Redesigning a nanobody against a MarR family regulator

The target is a DNA-binding transcriptional regulator of the MarR family from Belnapia. The nanobody binder sits on a site made of helices and their adjoining loops. All structures and effects on binding described here come from computation, and none is an experimental result.

Target sequence: MSDDPDRQLQILCKTFLSEIRSDQPDLNLRQLAVLLVVYQTDELQTVRGLAKHLNISKPAVTRALDRLGEFGLVRREIDPKDRRSVLVQRTAGGAVMVRRLEAAMAQAVIILEPRATGQDKAGL

Starting nanobody: QLQLVESGGGLVQAGGSMRLSCAASGTILFMPMGWHRQAPGKQRELVAKIDVLSIKYDDSVKGRFTISRDNTKNTVYLQMNSLKVEDTAVYYCAATRTSGEPETYWGQGTQVTVSS

Predicted complex (target, then binder):
Amino acid sequence: MSDDPDRQLQILCKTFLSEIRSDQPDLNLRQLAVLLVVYQTDELQTVRGLAKHLNISKPAVTRALDRLGEFGLVRREIDPKDRRSVLVQRTAGGAVMVRRLEAAMAQAVIILEPRATGQDKAGL
Amino acid sequence: QLQLVESGGGLVQAGGSMRLSCAASGTILFMPMGWHRQAPGKQRELVAKIDVLSIKYDDSVKGRFTISRDNTKNTVYLQMNSLKVEDTAVYYCAATRTSGEPETYWGQGTQVTVSS
Repeated sequence: MSDDPDRQLQILCKTFLSEIRSDQPDLNLRQLAVLLVVYQTDELQTVRGLAKHLNISKPAVTRALDRLGEFGLVRREIDPKDRRSVLVQRTAGGAVMVRRLEAAMAQAVIILEPRATGQDKAGL
Repeated sequence: QLQLVESGGGLVQAGGSMRLSCAASGTILFMPMGWHRQAPGKQRELVAKIDVLSIKYDDSVKGRFTISRDNTKNTVYLQMNSLKVEDTAVYYCAATRTSGEPETYWGQGTQVTVSS
């Protein structure tokens, strides 16, 4: 079955190799984690909430959001209902990047499937 | 189009247990997932939801129900223990795509009937 720890690590490795080889923004681990959390939670995240969830300082969250914002992957606004709270908004660009990452992982799964007769992706 | 199929429902006596499954036709790895229920004559209500950060339950099921997911099988589960007659409902699986315009995908539902 597909819950083999070695296969999971290989899928992760292949996914990151695909991203490194692309022309996409080179995000560090913290920036990538913030991006993924923002796009995979029902509720909008706050700077304070991200700091708590990720166990990092608010300034570290702000620096990650600054960098993501430079690439158009998130934007921030003051919460109109709580002016001490900064909401992290999603963007069309961030949505495209997250969907692209999902596709890269799906491709890694295909590449690592046990060999079936006749399947050949020509090593592209 | 992502499709969700619930299974595992049926008839159970009060105090019993039941496990619901929700199989997805594609990856749910990055999607918030949830279970909702609709009892006869009532509105559909949230039972449990799970996203990358948290798990949340309706107060009426806390301590009795457990949501979980197996992303490698594209499946979400609802373990229901200590069932009560008031848990009788059609249970629906939901998946939310949060990139771009939010969109919720629903299953067809599975009936859970708890007899006293």

Numbering is sequential along each chain and follows no antibody scheme. At the start, the binder's CDR1 rests on target Q40 to D42, E102 and M105. CDR2 covers target V37, T41 and H53 and pairs lysines with the acidic loop residues D42 and E43, while CDR3 reaches target Y39, A95 and R99.

What happens when the binder takes D51N in CDR2 along with T98V and E101G in CDR3? The combination is computed to be about neutral, so the starting design stays. Like the aspartate, N51 touches target T41 and hydrogen bonds to D42, and it also bonds to E43, which loses its salt bridge with binder K56. Position 98 trades a hydrogen bond to the target's Y39 backbone for packing on Y39 and R90, while position 101 makes no lasting contact either way. Gains and losses may cancel.

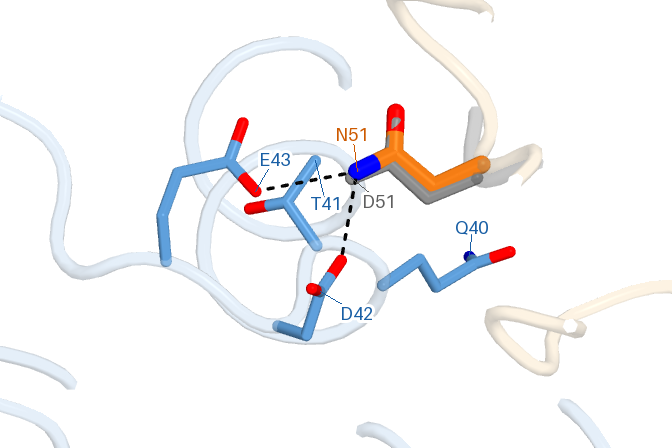
D51N beside target Q40, T41, D42 and E43, with the old side chain gray, the new one orange and target residues blue. Only one of the repeated predictions is pictured each time, with dashes for its possible hydrogen bonds; some don't hold up in repeat predictions, and the text doesn't count them.

How does V52Y in CDR2 fare? It is computed to be strongly unfavorable and is dropped. The valine lies against target V37 and Q40 on a helix. With tyrosine the binder cannot be placed reliably, so crowding by the large ring is only a plausible guess.

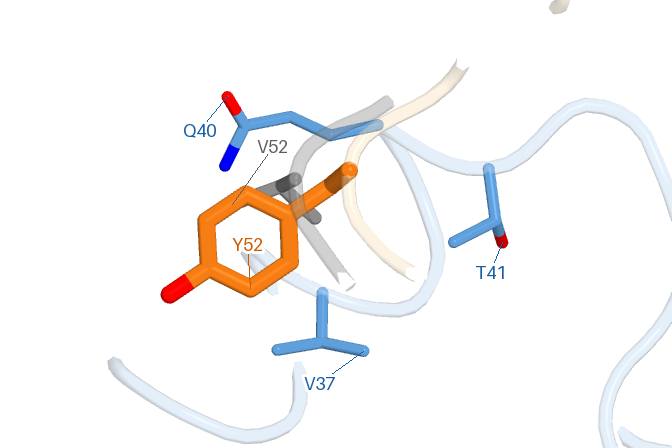
V52Y with target V37, Q40 and T41.

What does the binder replacement D51K do? This round is computed to be strongly unfavorable. The aspartate touches target T41 and hydrogen bonds to the D42 backbone, whereas the lysine design has no dependable pose. A positive charge might seem to suit an acidic loop, but the tolerance of asparagine earlier suggests that a short polar side chain matters more. D51 stays.

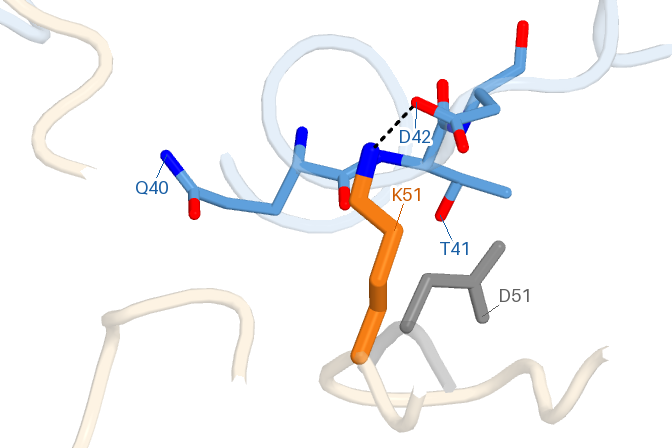
D51K with target Q40, T41 and D42.

What follows from F30N in CDR1? The replacement is computed to be unfavorable, and F30 is retained. Its ring lies against target Q40 and E102, covering surface that a small polar asparagine probably cannot. The variant's placement is too uncertain to show new contacts.

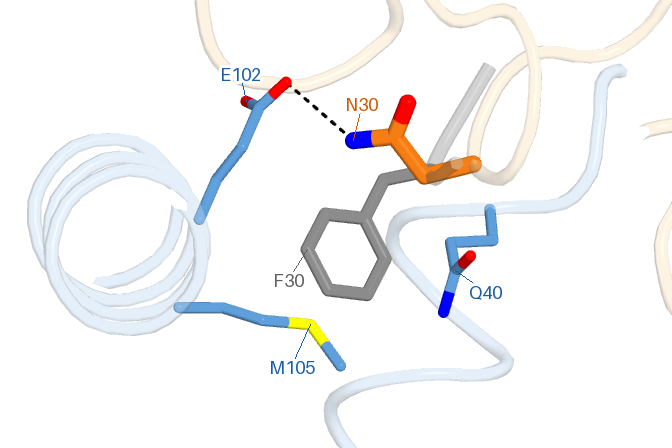
F30N with target Q40, E102 and M105.

And P32V, also in CDR1? It is computed to be favorable and gives the best design so far. Proline contacts target Q40, T41 and D42, while valine contacts only D42, against which binder K49 now packs as well. These contacts do not clearly explain the gain, though releasing proline's backbone constraint may let the loop settle better.

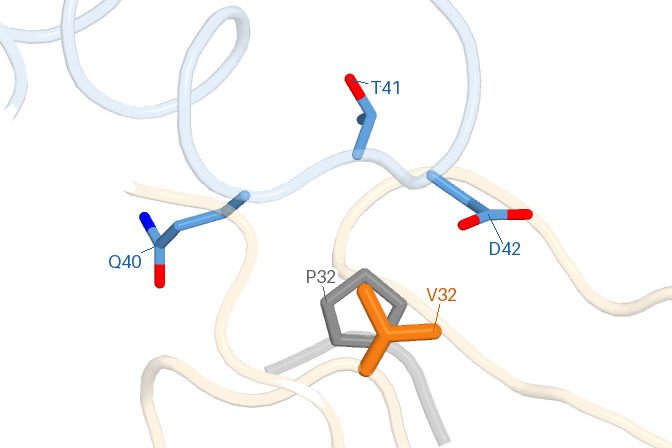
P32V with target Q40, T41 and D42.

With V32 in place, what comes of L29F in CDR1 plus T98V and G100L in CDR3? Together they are computed to be favorable, and all are carried forward. Position 29 stays on target M105, now with an aromatic ring. Position 98 gives up its hydrogen bond to the target's Y39 backbone and leans on R90. Where glycine only grazes target A95, L100 reaches R90, T91 and A92. Added nonpolar contact is a likely reason, but no single replacement can be credited.

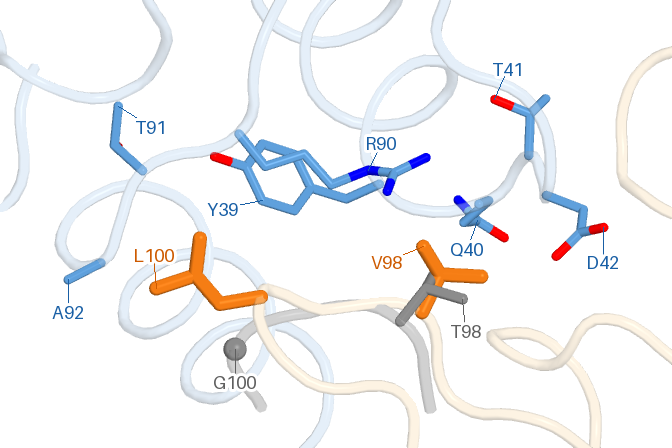
T98V and G100L with target Y39 to D42 and R90 to A92.

What is the effect of P102L in CDR3? The change is computed to be favorable and joins the best design so far. Proline has no stable contact, but leucine reaches target D42. Elsewhere, binder V32 gains contact with target T41, and binder K49 forms a salt bridge with E43. These gains apparently outweigh the costs: binder D51 loses its backbone hydrogen bond to target D42 and sits near that residue's negative charge, and binder F30 leaves the target's V98.

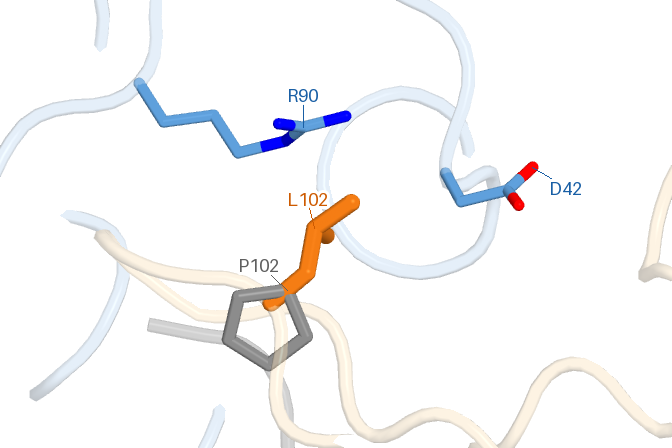
P102L with target D42 and R90.

How does the design respond to V98H in CDR3? This is computed to be strongly unfavorable, so valine stays. In the best design so far, it nestles among target Y39, Q40, T41, D42 and R90. Histidine hydrogen bonds to D42 and still touches R90, but loses the rest, and the salt bridge from binder K49 to target E43 disappears. The ring may be too large, shifting the binder, as new contacts of binder F30 with target L36, V98 and L101 suggest.

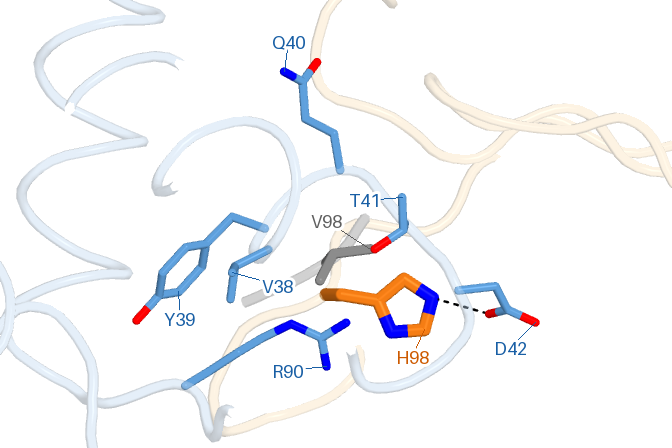
V98H with target V38 to D42 and R90.

What about reversing a charge in CDR3 with R97D? The reversal is computed to be strongly unfavorable and is discarded. The arginine packs against target R99 despite their like charges, and forms a salt bridge with target E102. Aspartate bridges to R99 instead but faces the negative E102, so one repulsion replaces another. Losing the long side chain's packing, along with the bridge from binder K49 to target E43, may account for the cost.

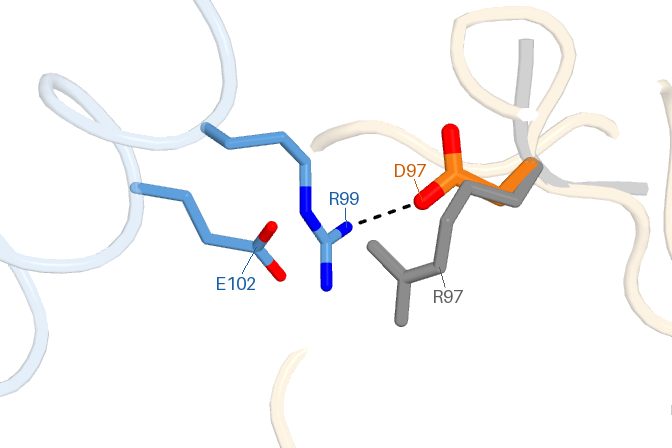
R97D with target R99 and E102.

Where does S99E in CDR3 lead? It is computed to be unfavorable and is not kept. Serine only brushes target R90, A95 and R99, while glutamate forms a salt bridge with R99. The contacts leave this result unexplained, although a surface salt bridge often fails to repay the cost of taking water away from its charges.

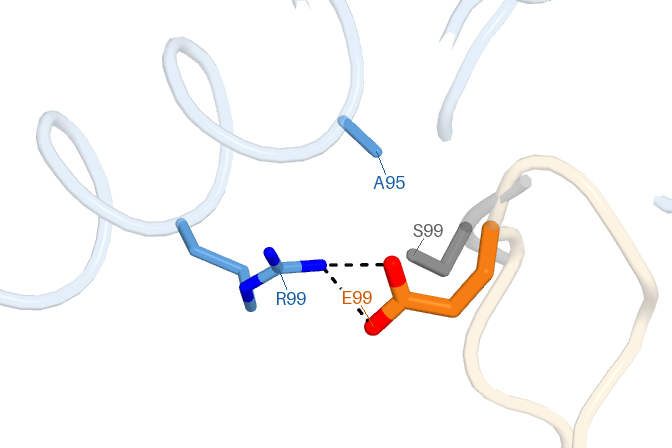
S99E with target A95 and R99.

What results from combining F30W, K49Y and S99L, one in each CDR? The set is computed to be strongly unfavorable, and none of it is adopted. Beforehand, F30 rests on target E102 and M105, K49 bridges to target D42 and E43, and S99 skims the surface. Afterward there is no trustworthy pose. Tyrosine cannot supply lysine's charge, but the added bulk at either other position could also be responsible.

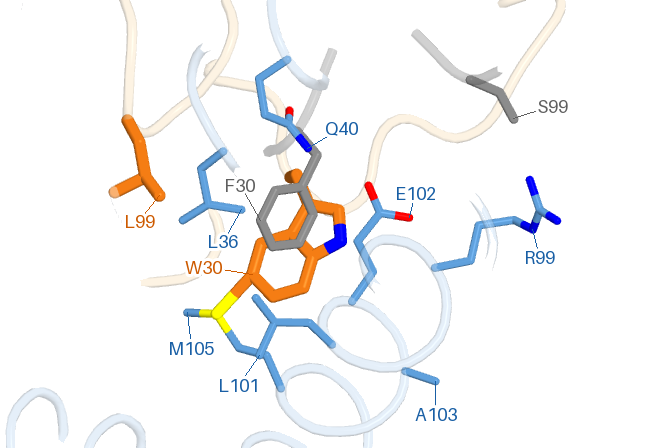
F30W and S99L with target residues including Q40, R99, E102 and M105.

How does L53N in CDR2 turn out? This replacement is computed to be strongly unfavorable, so leucine remains. It covers target V37, T41 and H53. Asparagine still touches V37 and H53 and even hydrogen bonds to the histidine, but it loses T41. The patch seems to prefer nonpolar coverage to an extra polar bond.

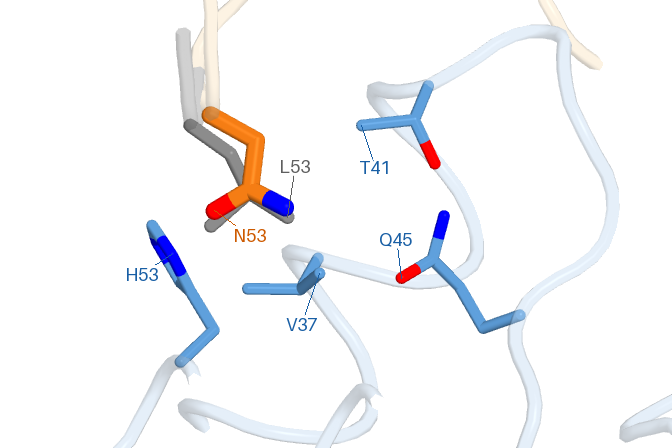
L53N with target V37, T41, Q45 and H53.

What if the binder takes S99I? That is computed to be unfavorable, and serine stays. Isoleucine turns serine's glancing contacts into packing on target R99, and binder F30 gains the target's V98, so added contact is a poor guide here. Since glutamate also fares worse, this position may favor a small side chain.

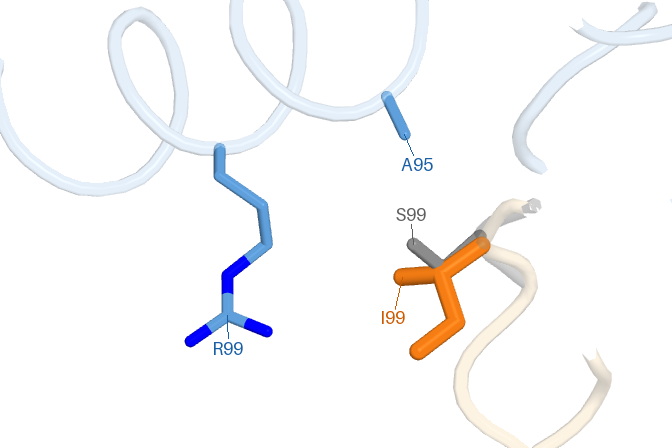
S99I with target A95 and R99.

What do V32Y, V52T and L102R, spread over the binder's CDRs, do together? They are computed to be strongly unfavorable and are set aside. Y32 hydrogen bonds to target D42 but loses T41. T52 only skims target V37 and Q40, where valine packs, and R102 swaps packing on D42 for a salt bridge. Binder K49 also loses target E43, and binder V98 loses Q40. The new polar bonds apparently do not compensate, though the blame cannot be divided.

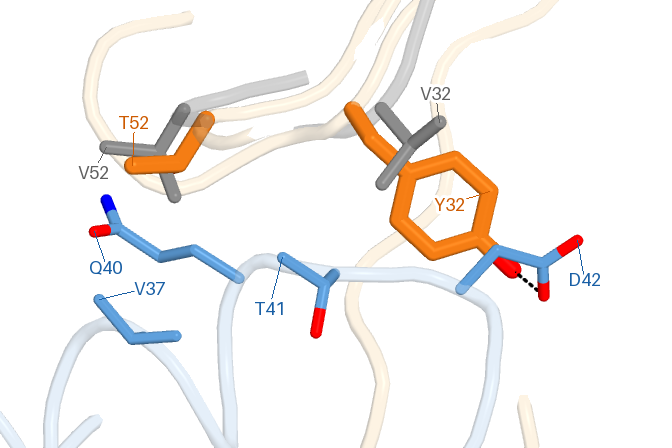
V32Y and V52T with target V37, Q40, T41 and D42.

What difference does V98L in CDR3 make? It is computed to be strongly unfavorable and is rejected. Leucine touches the same target residues as valine, Y39 to D42 and R90, so the visible changes lie elsewhere. Binder V32 loses target T41, binder K49 loses E43, and binder F30 gains the same contacts as with histidine. One extra carbon may be enough to displace the neighboring loops.

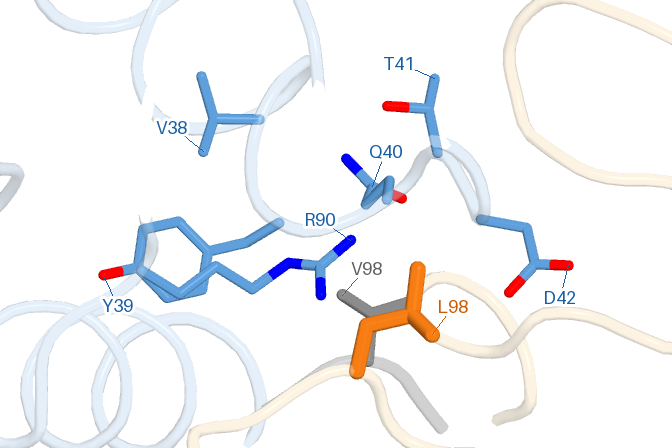
V98L with target V38 to D42 and R90.

And V98F at the same binder position? Phenylalanine is computed to be strongly unfavorable as well, leaving valine in place. It keeps target D42 and R90 but loses Y39, Q40 and T41, while binder V32 comes off D42 and binder K49 off E43. Histidine, leucine and phenylalanine differ in chemistry but all exceed valine in size, which points to limited room.

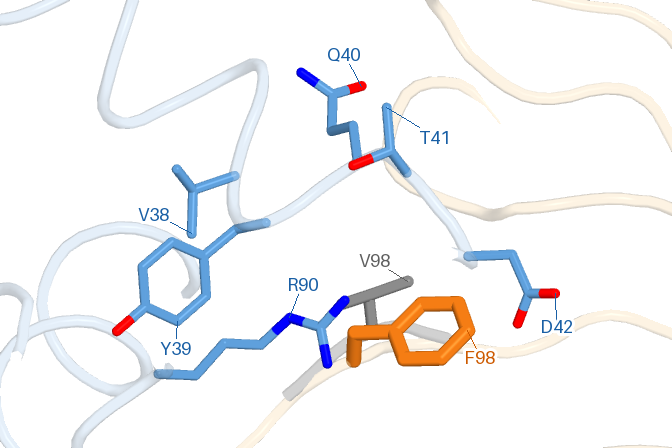
V98F with target V38 to D42 and R90.

The best design overall carries L29F, P32V, T98V, G100L and P102L. It is computed to be far more favorable than the start, with moderate confidence in its predicted interface.

Final nanobody: QLQLVESGGGLVQAGGSMRLSCAASGTIFFMVMGWHRQAPGKQRELVAKIDVLSIKYDDSVKGRFTISRDNTKNTVYLQMNSLKVEDTAVYYCAATRVSLELETYWGQGTQVTVSS

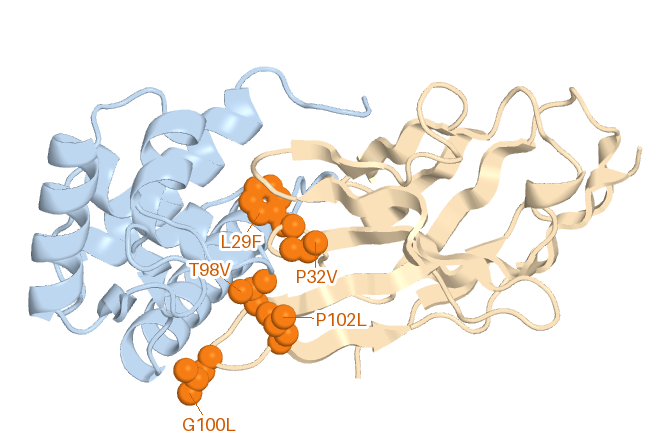
The final complex, with the target pale blue, the binder pale orange and side chains that differ from the start as orange spheres.

The predictions favor a binder that surrounds the target's Y39 to D42 stretch with well-sized nonpolar side chains: valines at 32, 52 and 98, and leucine at 102. Around these, binder L53 covers target V37, T41 and H53, binder L100 lies on T91 and A92, and binder F29 and F30 meet M105. The favored design also keeps binder K49 against target D42 and E43, binder K56 against E43, and binder R97 against E102, with a short polar residue at binder position 51 and a small one at 99.

The predictions disfavor enlarging binder positions 52, 98 or 99, putting asparagine at 30 or 53, and reversing the charge at 51 or 97. On this target, a new hydrogen bond or salt bridge is generally not predicted to make up for lost packing.